The target is CoA pyrophosphatase from Flavobacteriales.

Target sequence: MIERLSSLLKEEPPGYKAQSLLSLGDRVPPDADEFDRLNARKAGVMVLLFLESGSWHTVLINRPSYPGTHSDQMAFPGGKHEEGDVDLLQTALRETHEEIELPPDRIEHVGPLSPLYIPPSNFMVHPYVGMLEGERRWIPEVAEVAEIIEMPLEIIVGTQHVKSHPVRTRYGKMMVPAYEFNGHIIWGATGMMLAEPAAAVGQAGFGNANI

Starting nanobody, numbered sequentially along the chain: QVQLVESGGGLVQPGGSLRLSCAASGSIFSEDAFGWYRQAPGKQRELVAHITSDGEINYADSVKGRFTISRDNAKNTVYLQMNSLKPEDTAVYYCNEYSGDDVFGRIVVNGFETSWGQGTQVTVSS

All structures are computed, as is every verdict on whether a change helps, harms or leaves binding alone; nothing was measured.

The first mutant, F112W/E113I in CDR3, is predicted to strengthen binding. The binder's F112 lies against target P119 and P120, and the larger tryptophan keeps both while reaching I118 and A189, plausibly filling a nonpolar patch more fully. Isoleucine at 113 retains only target M174, giving up the glutamate's hydrogen bond to T169 and its packing on Y171. The contributions cannot be separated, and both substitutions enter the running best.

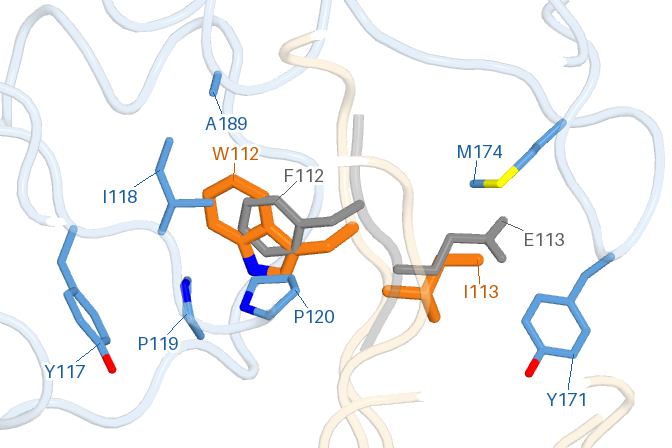
F112W/E113I near target I118, P119, P120, M174 and A189, with old side chains gray, new ones orange and target residues blue. Throughout, dashed lines are the polar contacts of just the one model drawn; a bond that most other predictions lack is treated as absent in the text.

With V108T/N110R, also in CDR3, the modelled interaction gets weaker. The binder's N110 rests on target W187 and forms a backbone hydrogen bond with A189, whereas arginine loses both and meets target Y66 and Q73. Threonine at 108 loses the valine's contact with target Q73. The long arginine may not fit where asparagine does, although either substitution could be responsible. Neither is kept.

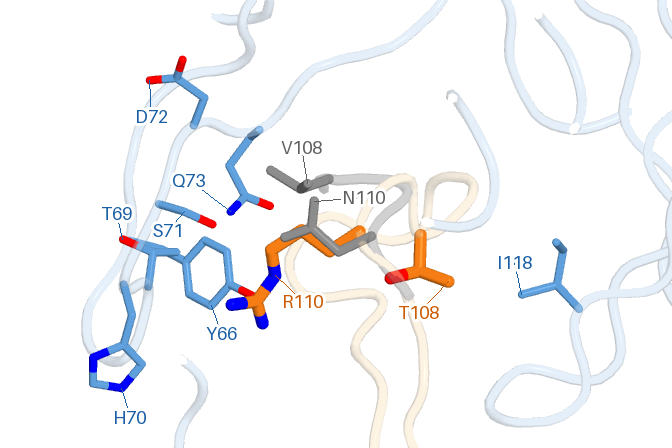
V108T/N110R with target Y66, S71, D72 and Q73.

T52L/G100D leaves predicted binding about the same. In CDR2, leucine packs against target S121 and N122 just as threonine does, suggesting that the hydroxyl is dispensable. In CDR3, aspartate preserves the glycine's backbone hydrogen bond to target R170 and adds contact with P120. The pair is tolerated but not adopted.

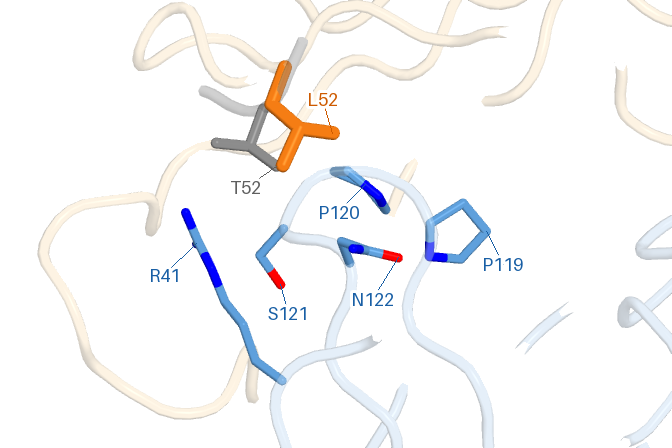
T52L beside target S121 and N122.

A33V/S99N is predicted to weaken binding greatly. In the running best, A33 of CDR1 sits against target P120 and S99 of CDR3 against target Y171. Both replacements are bulkier, so crowding is a reasonable guess. However, the mutant cannot be placed on the target with confidence, leaving no new contacts to examine, and it is discarded.

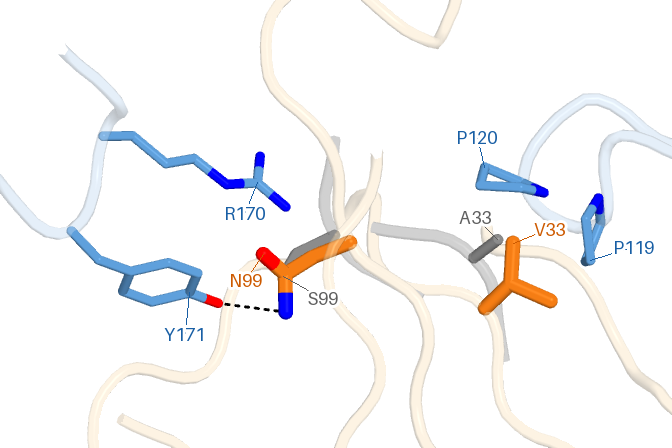
A33V/S99N with target P119, P120, R170 and Y171.

The modelled interaction weakens with Y59V/I107T. Neither Y59 in CDR2 nor I107 in CDR3 has a steady target contact in the running best at this stage. The valine grazes target L38, and the threonine settles against target V45, G78 and G79. Elsewhere, binder I28 loses target Y171. A hydroxyl may be poorly suited to the largely nonpolar spot that the threonine finds, but the contacts give no clear explanation. The running best stands.

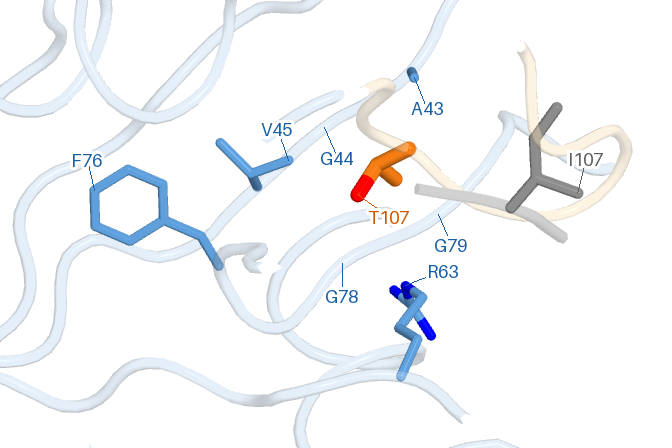
I107T near target V45, G78 and G79, with the old binder superposed on the new pose.

For R106M/G111A in CDR3, the prediction is much weaker binding. The original residues touch the target only lightly, binder R106 at R63 and E144, and binder G111 at L24, W187 and G188. Methionine removes a positive charge, while alanine adds a methyl group where the loop may need glycine's small size or flexibility. No reliable pose emerges to test either idea, and the mutant is dropped.

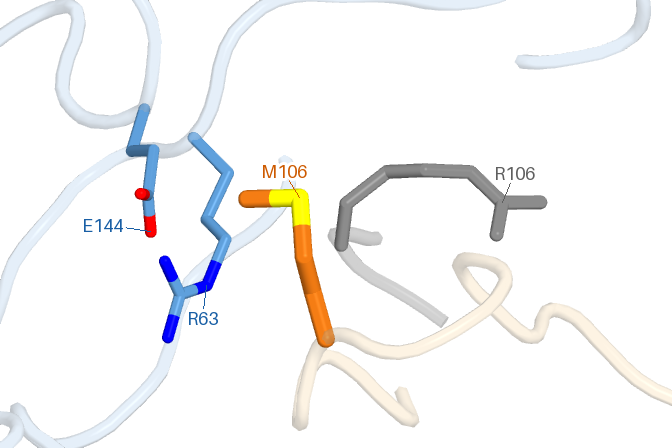
R106M with target R63 and E144.

F104Y/V108I makes no appreciable difference to predicted binding. Neither aromatic residue at CDR3 position 104 holds a steady contact with the target. At 108, the valine touches target Q73, while isoleucine lies against I118 and P120. These conservative substitutions seem to exchange one modest contact for another, and they are not carried forward.

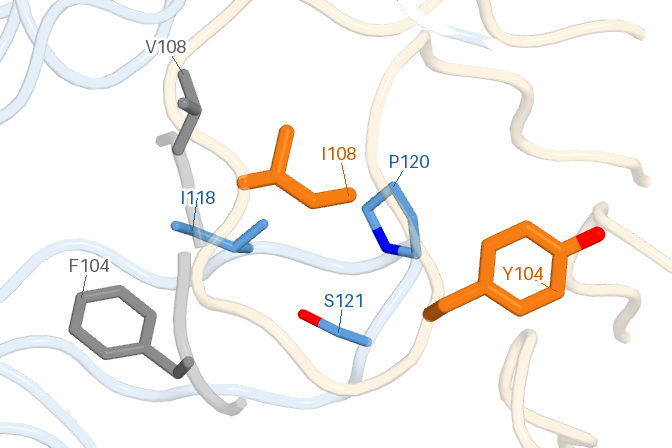
F104Y/V108I with target I118, P120 and S121, the old binder superposed on the new pose.

The single CDR2 substitution E56N is predicted to strengthen binding. Glutamate forms a salt bridge with target R41; asparagine gives this up, still packs against R41 and hydrogen-bonds to target N122. In CDR3, F104 gains contact with target Y66, and V108 with target I118 and P120. Binder D54 already pairs with R41 in the starting design, so a second acid may add little, and a shorter neutral amide may fit better. N56 joins the running best.

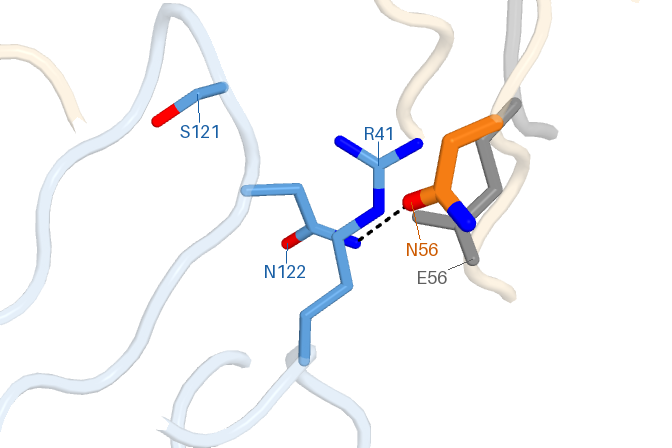
E56N beside target R41, S121 and N122.

T52Q weakens the modelled interaction. Glutamine gains a hydrogen bond to the backbone of target N122 but loses the threonine's packing on S121. Its CDR2 neighbours also lose contacts, H50 with target N122 and N56 with target R41. Since leucine was tolerated here alongside G100D, size alone is an unlikely cause; the longer polar side chain may unsettle the residues around it. T52 stays.

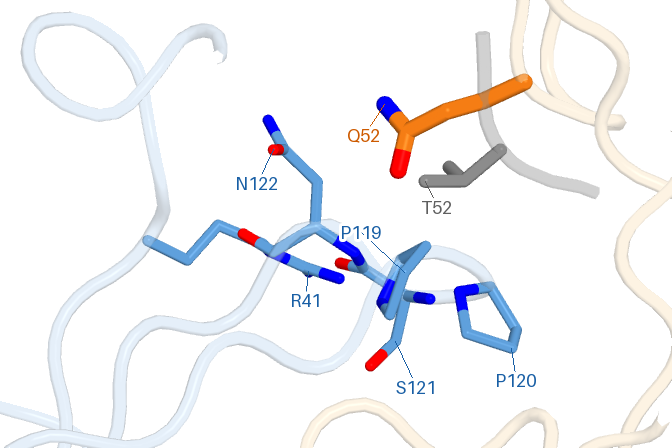
T52Q with target R41, S121 and N122.

Predicted binding is essentially unchanged by N58P. This CDR2 asparagine packs against target N39, whereas proline packs against target N122, and binder F104 loses its contact with target Y66. The position apparently accepts a rigid residue that cannot donate hydrogen bonds, but with no gain the running best keeps N58.

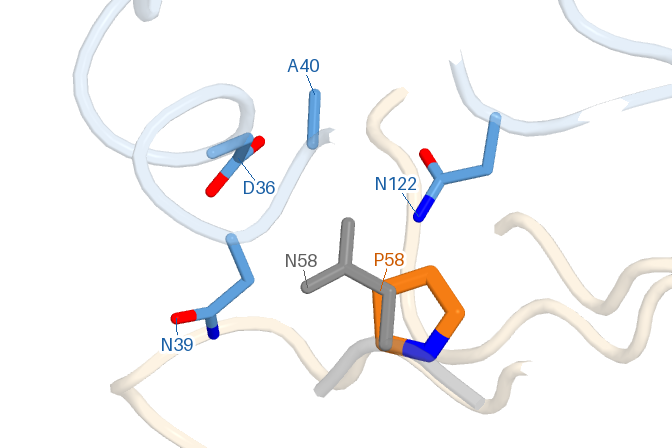
N58P near target N39 and N122.

With D32N/D102R, the modelled interaction gets stronger. In CDR1, D32 has a salt bridge to target R170 and a hydrogen bond to Y171, and asparagine hydrogen-bonds to both. In CDR3, D102 packs and hydrogen-bonds with target Y66, while arginine only brushes P67 and G68. Binder D101 gains a hydrogen bond to target Q73, and binder V109 a backbone hydrogen bond with target A189. The substituted residues gain little themselves, so the benefit may come from a resettled CDR3. Both are carried forward.

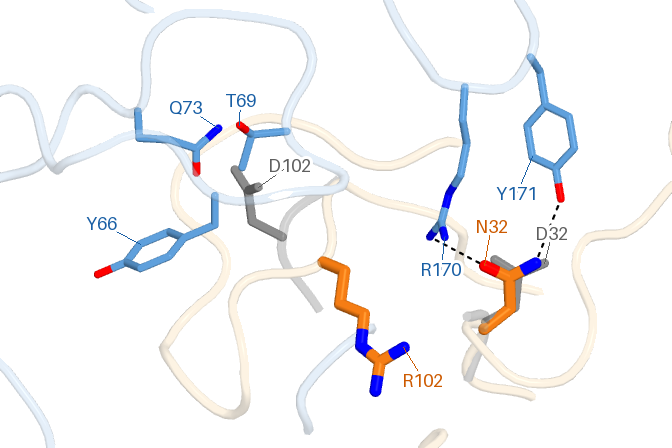
D32N/D102R with target Y66, Q73, R170 and Y171.

A large loss of binding is predicted for E31M/G100K. Both original binder residues engage target R170, E31 of CDR1 through a salt bridge and G100 of CDR3 through its backbone. Methionine cannot form that salt bridge, and lysine would bring a positive charge near the arginine. This electrostatic reading is tentative, because the mutant has no trustworthy position on the target. It is set aside.

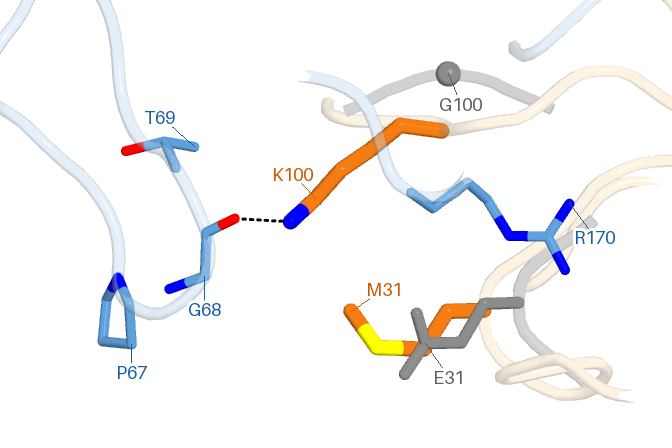
E31M/G100K with target P67, G68, T69 and R170.

E31D preserves predicted binding at about the same level. The shorter aspartate still forms the salt bridge with target R170, and binder R102 adds a backbone hydrogen bond to target Y66. The charge at position 31 therefore seems to matter more than the exact length of the side chain. The running best retains glutamate.

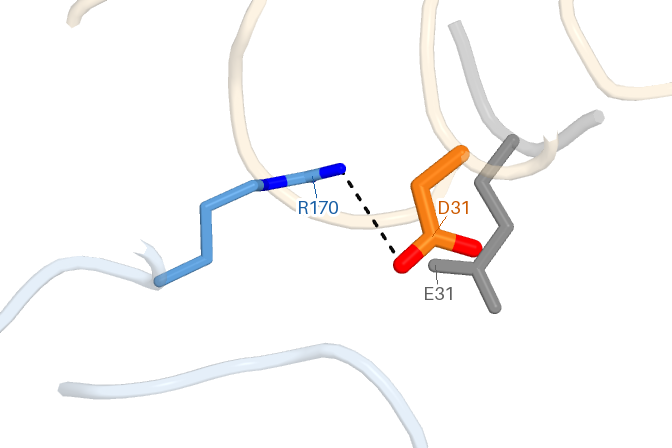
E31D beside target R170.

The CDR3 mutant E97F/G100Y is predicted to weaken binding. The binder's E97 has only a marginal contact with target Y171, and phenylalanine makes no steady one. Tyrosine at 100 keeps the backbone hydrogen bond to target R170 and adds packing on P120, as the tolerated aspartate did. Meanwhile, binder I28 loses target Y171, and binder N110 loses its hydrogen bond to target S71. The two new rings may distort the loop, and neither is retained.

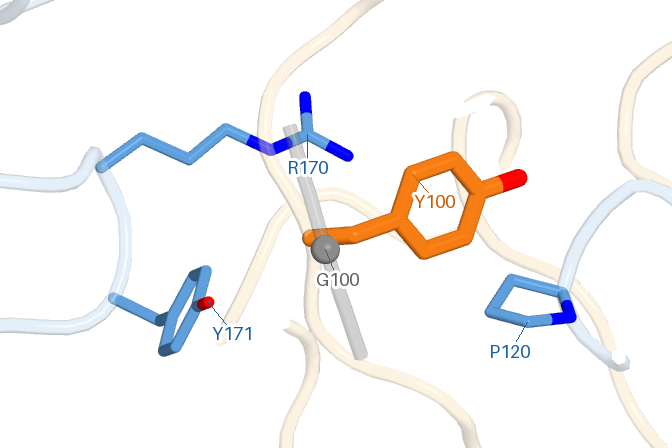
G100Y with target P120, R170 and Y171.

The modelled interaction becomes far weaker with E31W/R106I. Tryptophan packs against target G68 and R170 but cannot replace the salt bridge. At 106, isoleucine skims target S121 and F123, much as arginine does. Further along CDR3, hydrogen bonds from V109 to target A189 and from N110 to target W187 disappear. The result fits a need for an acid at 31, though R106 has also been replaced only in strongly disfavored pairs, so the cause remains open. The mutant is rejected.

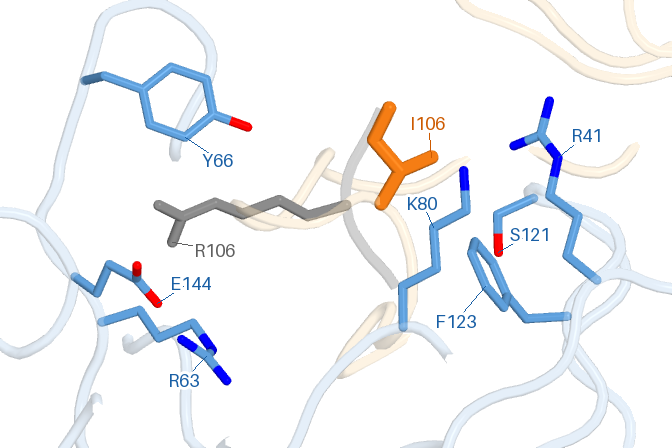
R106I with target Y66, S121 and F123.

N56E, which restores the starting residue, is predicted to weaken binding. Glutamate recovers the salt bridge with target R41 and also hydrogen-bonds to N122, so that hydrogen bond alone cannot explain asparagine's advantage. Packing is lost between position 56 and target R41, binder N58 and target N39, and binder I107 and target F123. Asparagine is thus preferred in both backgrounds, perhaps for its closer fit, and remains in place.

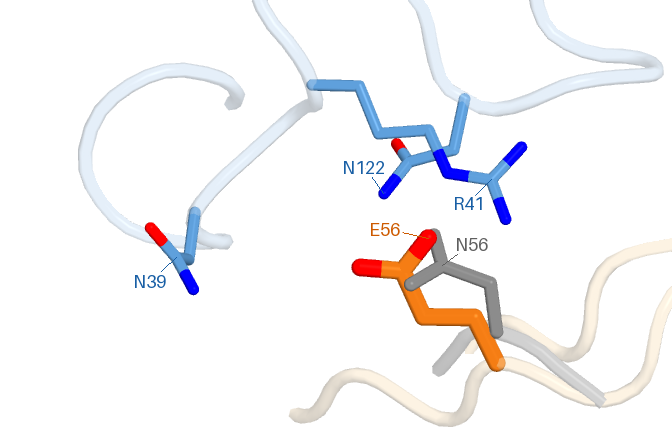
N56E with target N39, R41 and N122.

V108I/N110L also gives a weaker modelled interaction. The binder's N110 hydrogen-bonds to target S71, W187 and the backbones of D72 and A189; leucine loses all of these and merely packs on Q73. Isoleucine at 108 moves from the valine's light contacts around target I118 and P120 to R63, Y66 and Q73, while binder V109 loses target Q73 and M74. Because V108I was tolerated in an earlier pair, the missing amide is the likelier cause. The running best is unchanged.

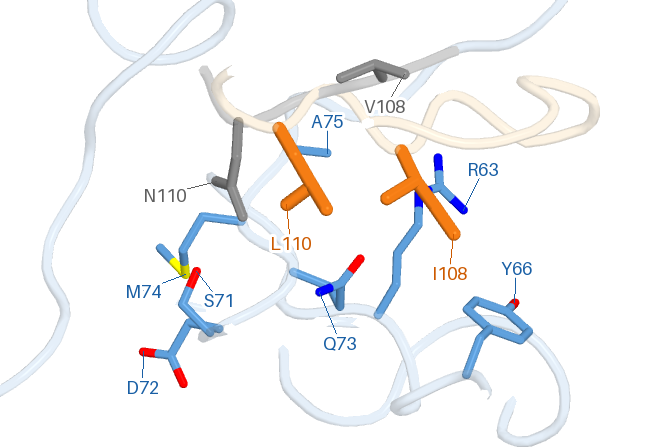
V108I/N110L with target R63, Y66, S71, D72 and Q73.

For I28G/G111D, predicted binding weakens sharply. In CDR1, glycine gives up the isoleucine's packing on target R170 and Y171, making a backbone hydrogen bond to R170 instead. In CDR3, aspartate presses against target L24, W187 and G188 and forms a salt bridge with R27, but binder V109 loses its packing on target Q73, M74 and A75. As with G111A, a side chain at 111 may displace the loop, though neither substitution was tested alone. The pair is not adopted.

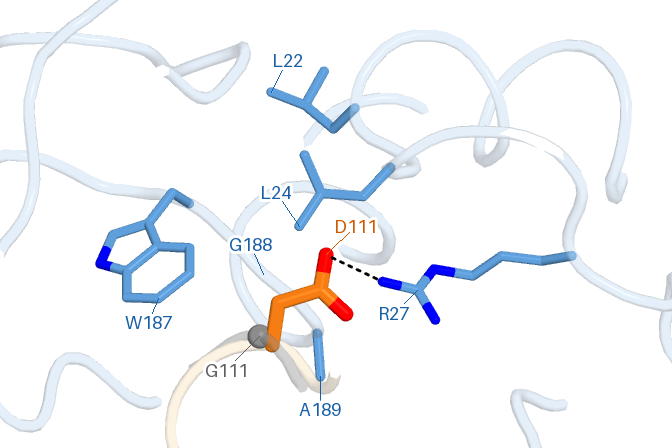
G111D with target L24, R27, W187 and G188.

The best design overall carries D32N/E56N/D102R/F112W/E113I. It is predicted to bind far more strongly than the starting nanobody, with moderate confidence in the modelled interface.

Final sequence: QVQLVESGGGLVQPGGSLRLSCAASGSIFSENAFGWYRQAPGKQRELVAHITSDGNINYADSVKGRFTISRDNAKNTVYLQMNSLKPEDTAVYYCNEYSGDRVFGRIVVNGWITSWGQGTQVTVSS

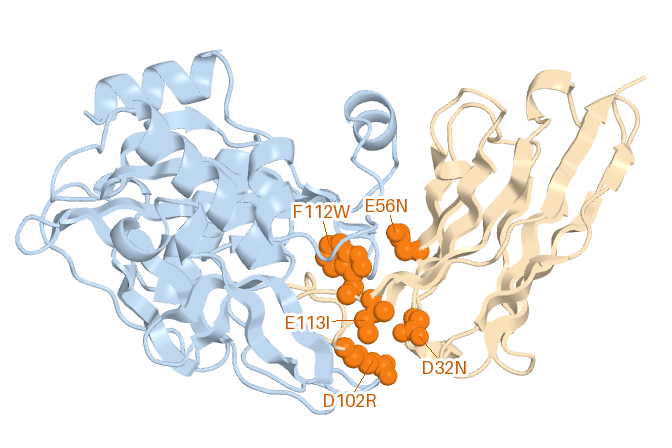
The final complex, with the target pale blue, the binder pale orange and side chains that differ from the start shown as orange spheres.

Against this target, the predictions favor a CDR3 that combines nonpolar packing with precise hydrogen bonds. Binder W112, adopted together with I113, covers target I118, P119, P120 and A189, and binder A33 and Y98 share the same proline patch. Binder I107 packs on target A43, G79 and F123, while V109 lies on Q73 to A75 and hydrogen-bonds through its backbone to A189 and T190. The compact amide of binder N110 appears well matched to target S71, D72 and W187.

Around target R170 and Y171, the favored binder has a hydrophobic residue at 28, an acid at 31 and asparagine at 32. Near target R41 and N122, it keeps the D54 salt bridge and uses asparagine at 56, the best-isolated preference. Binder positions 58 and 104 appear more permissive.

The predictions disfavor glutamine at binder position 52 and glutamate at 56. With less certainty, since the evidence comes from paired substitutions, they also argue against enlarging A33, S99 or G111, placing lysine or tyrosine at 100, removing the acid at 31, and replacing I28, R106, I107 or N110. An added salt bridge or hydrogen bond does not reliably improve predicted binding when neighbouring residues lose their packing.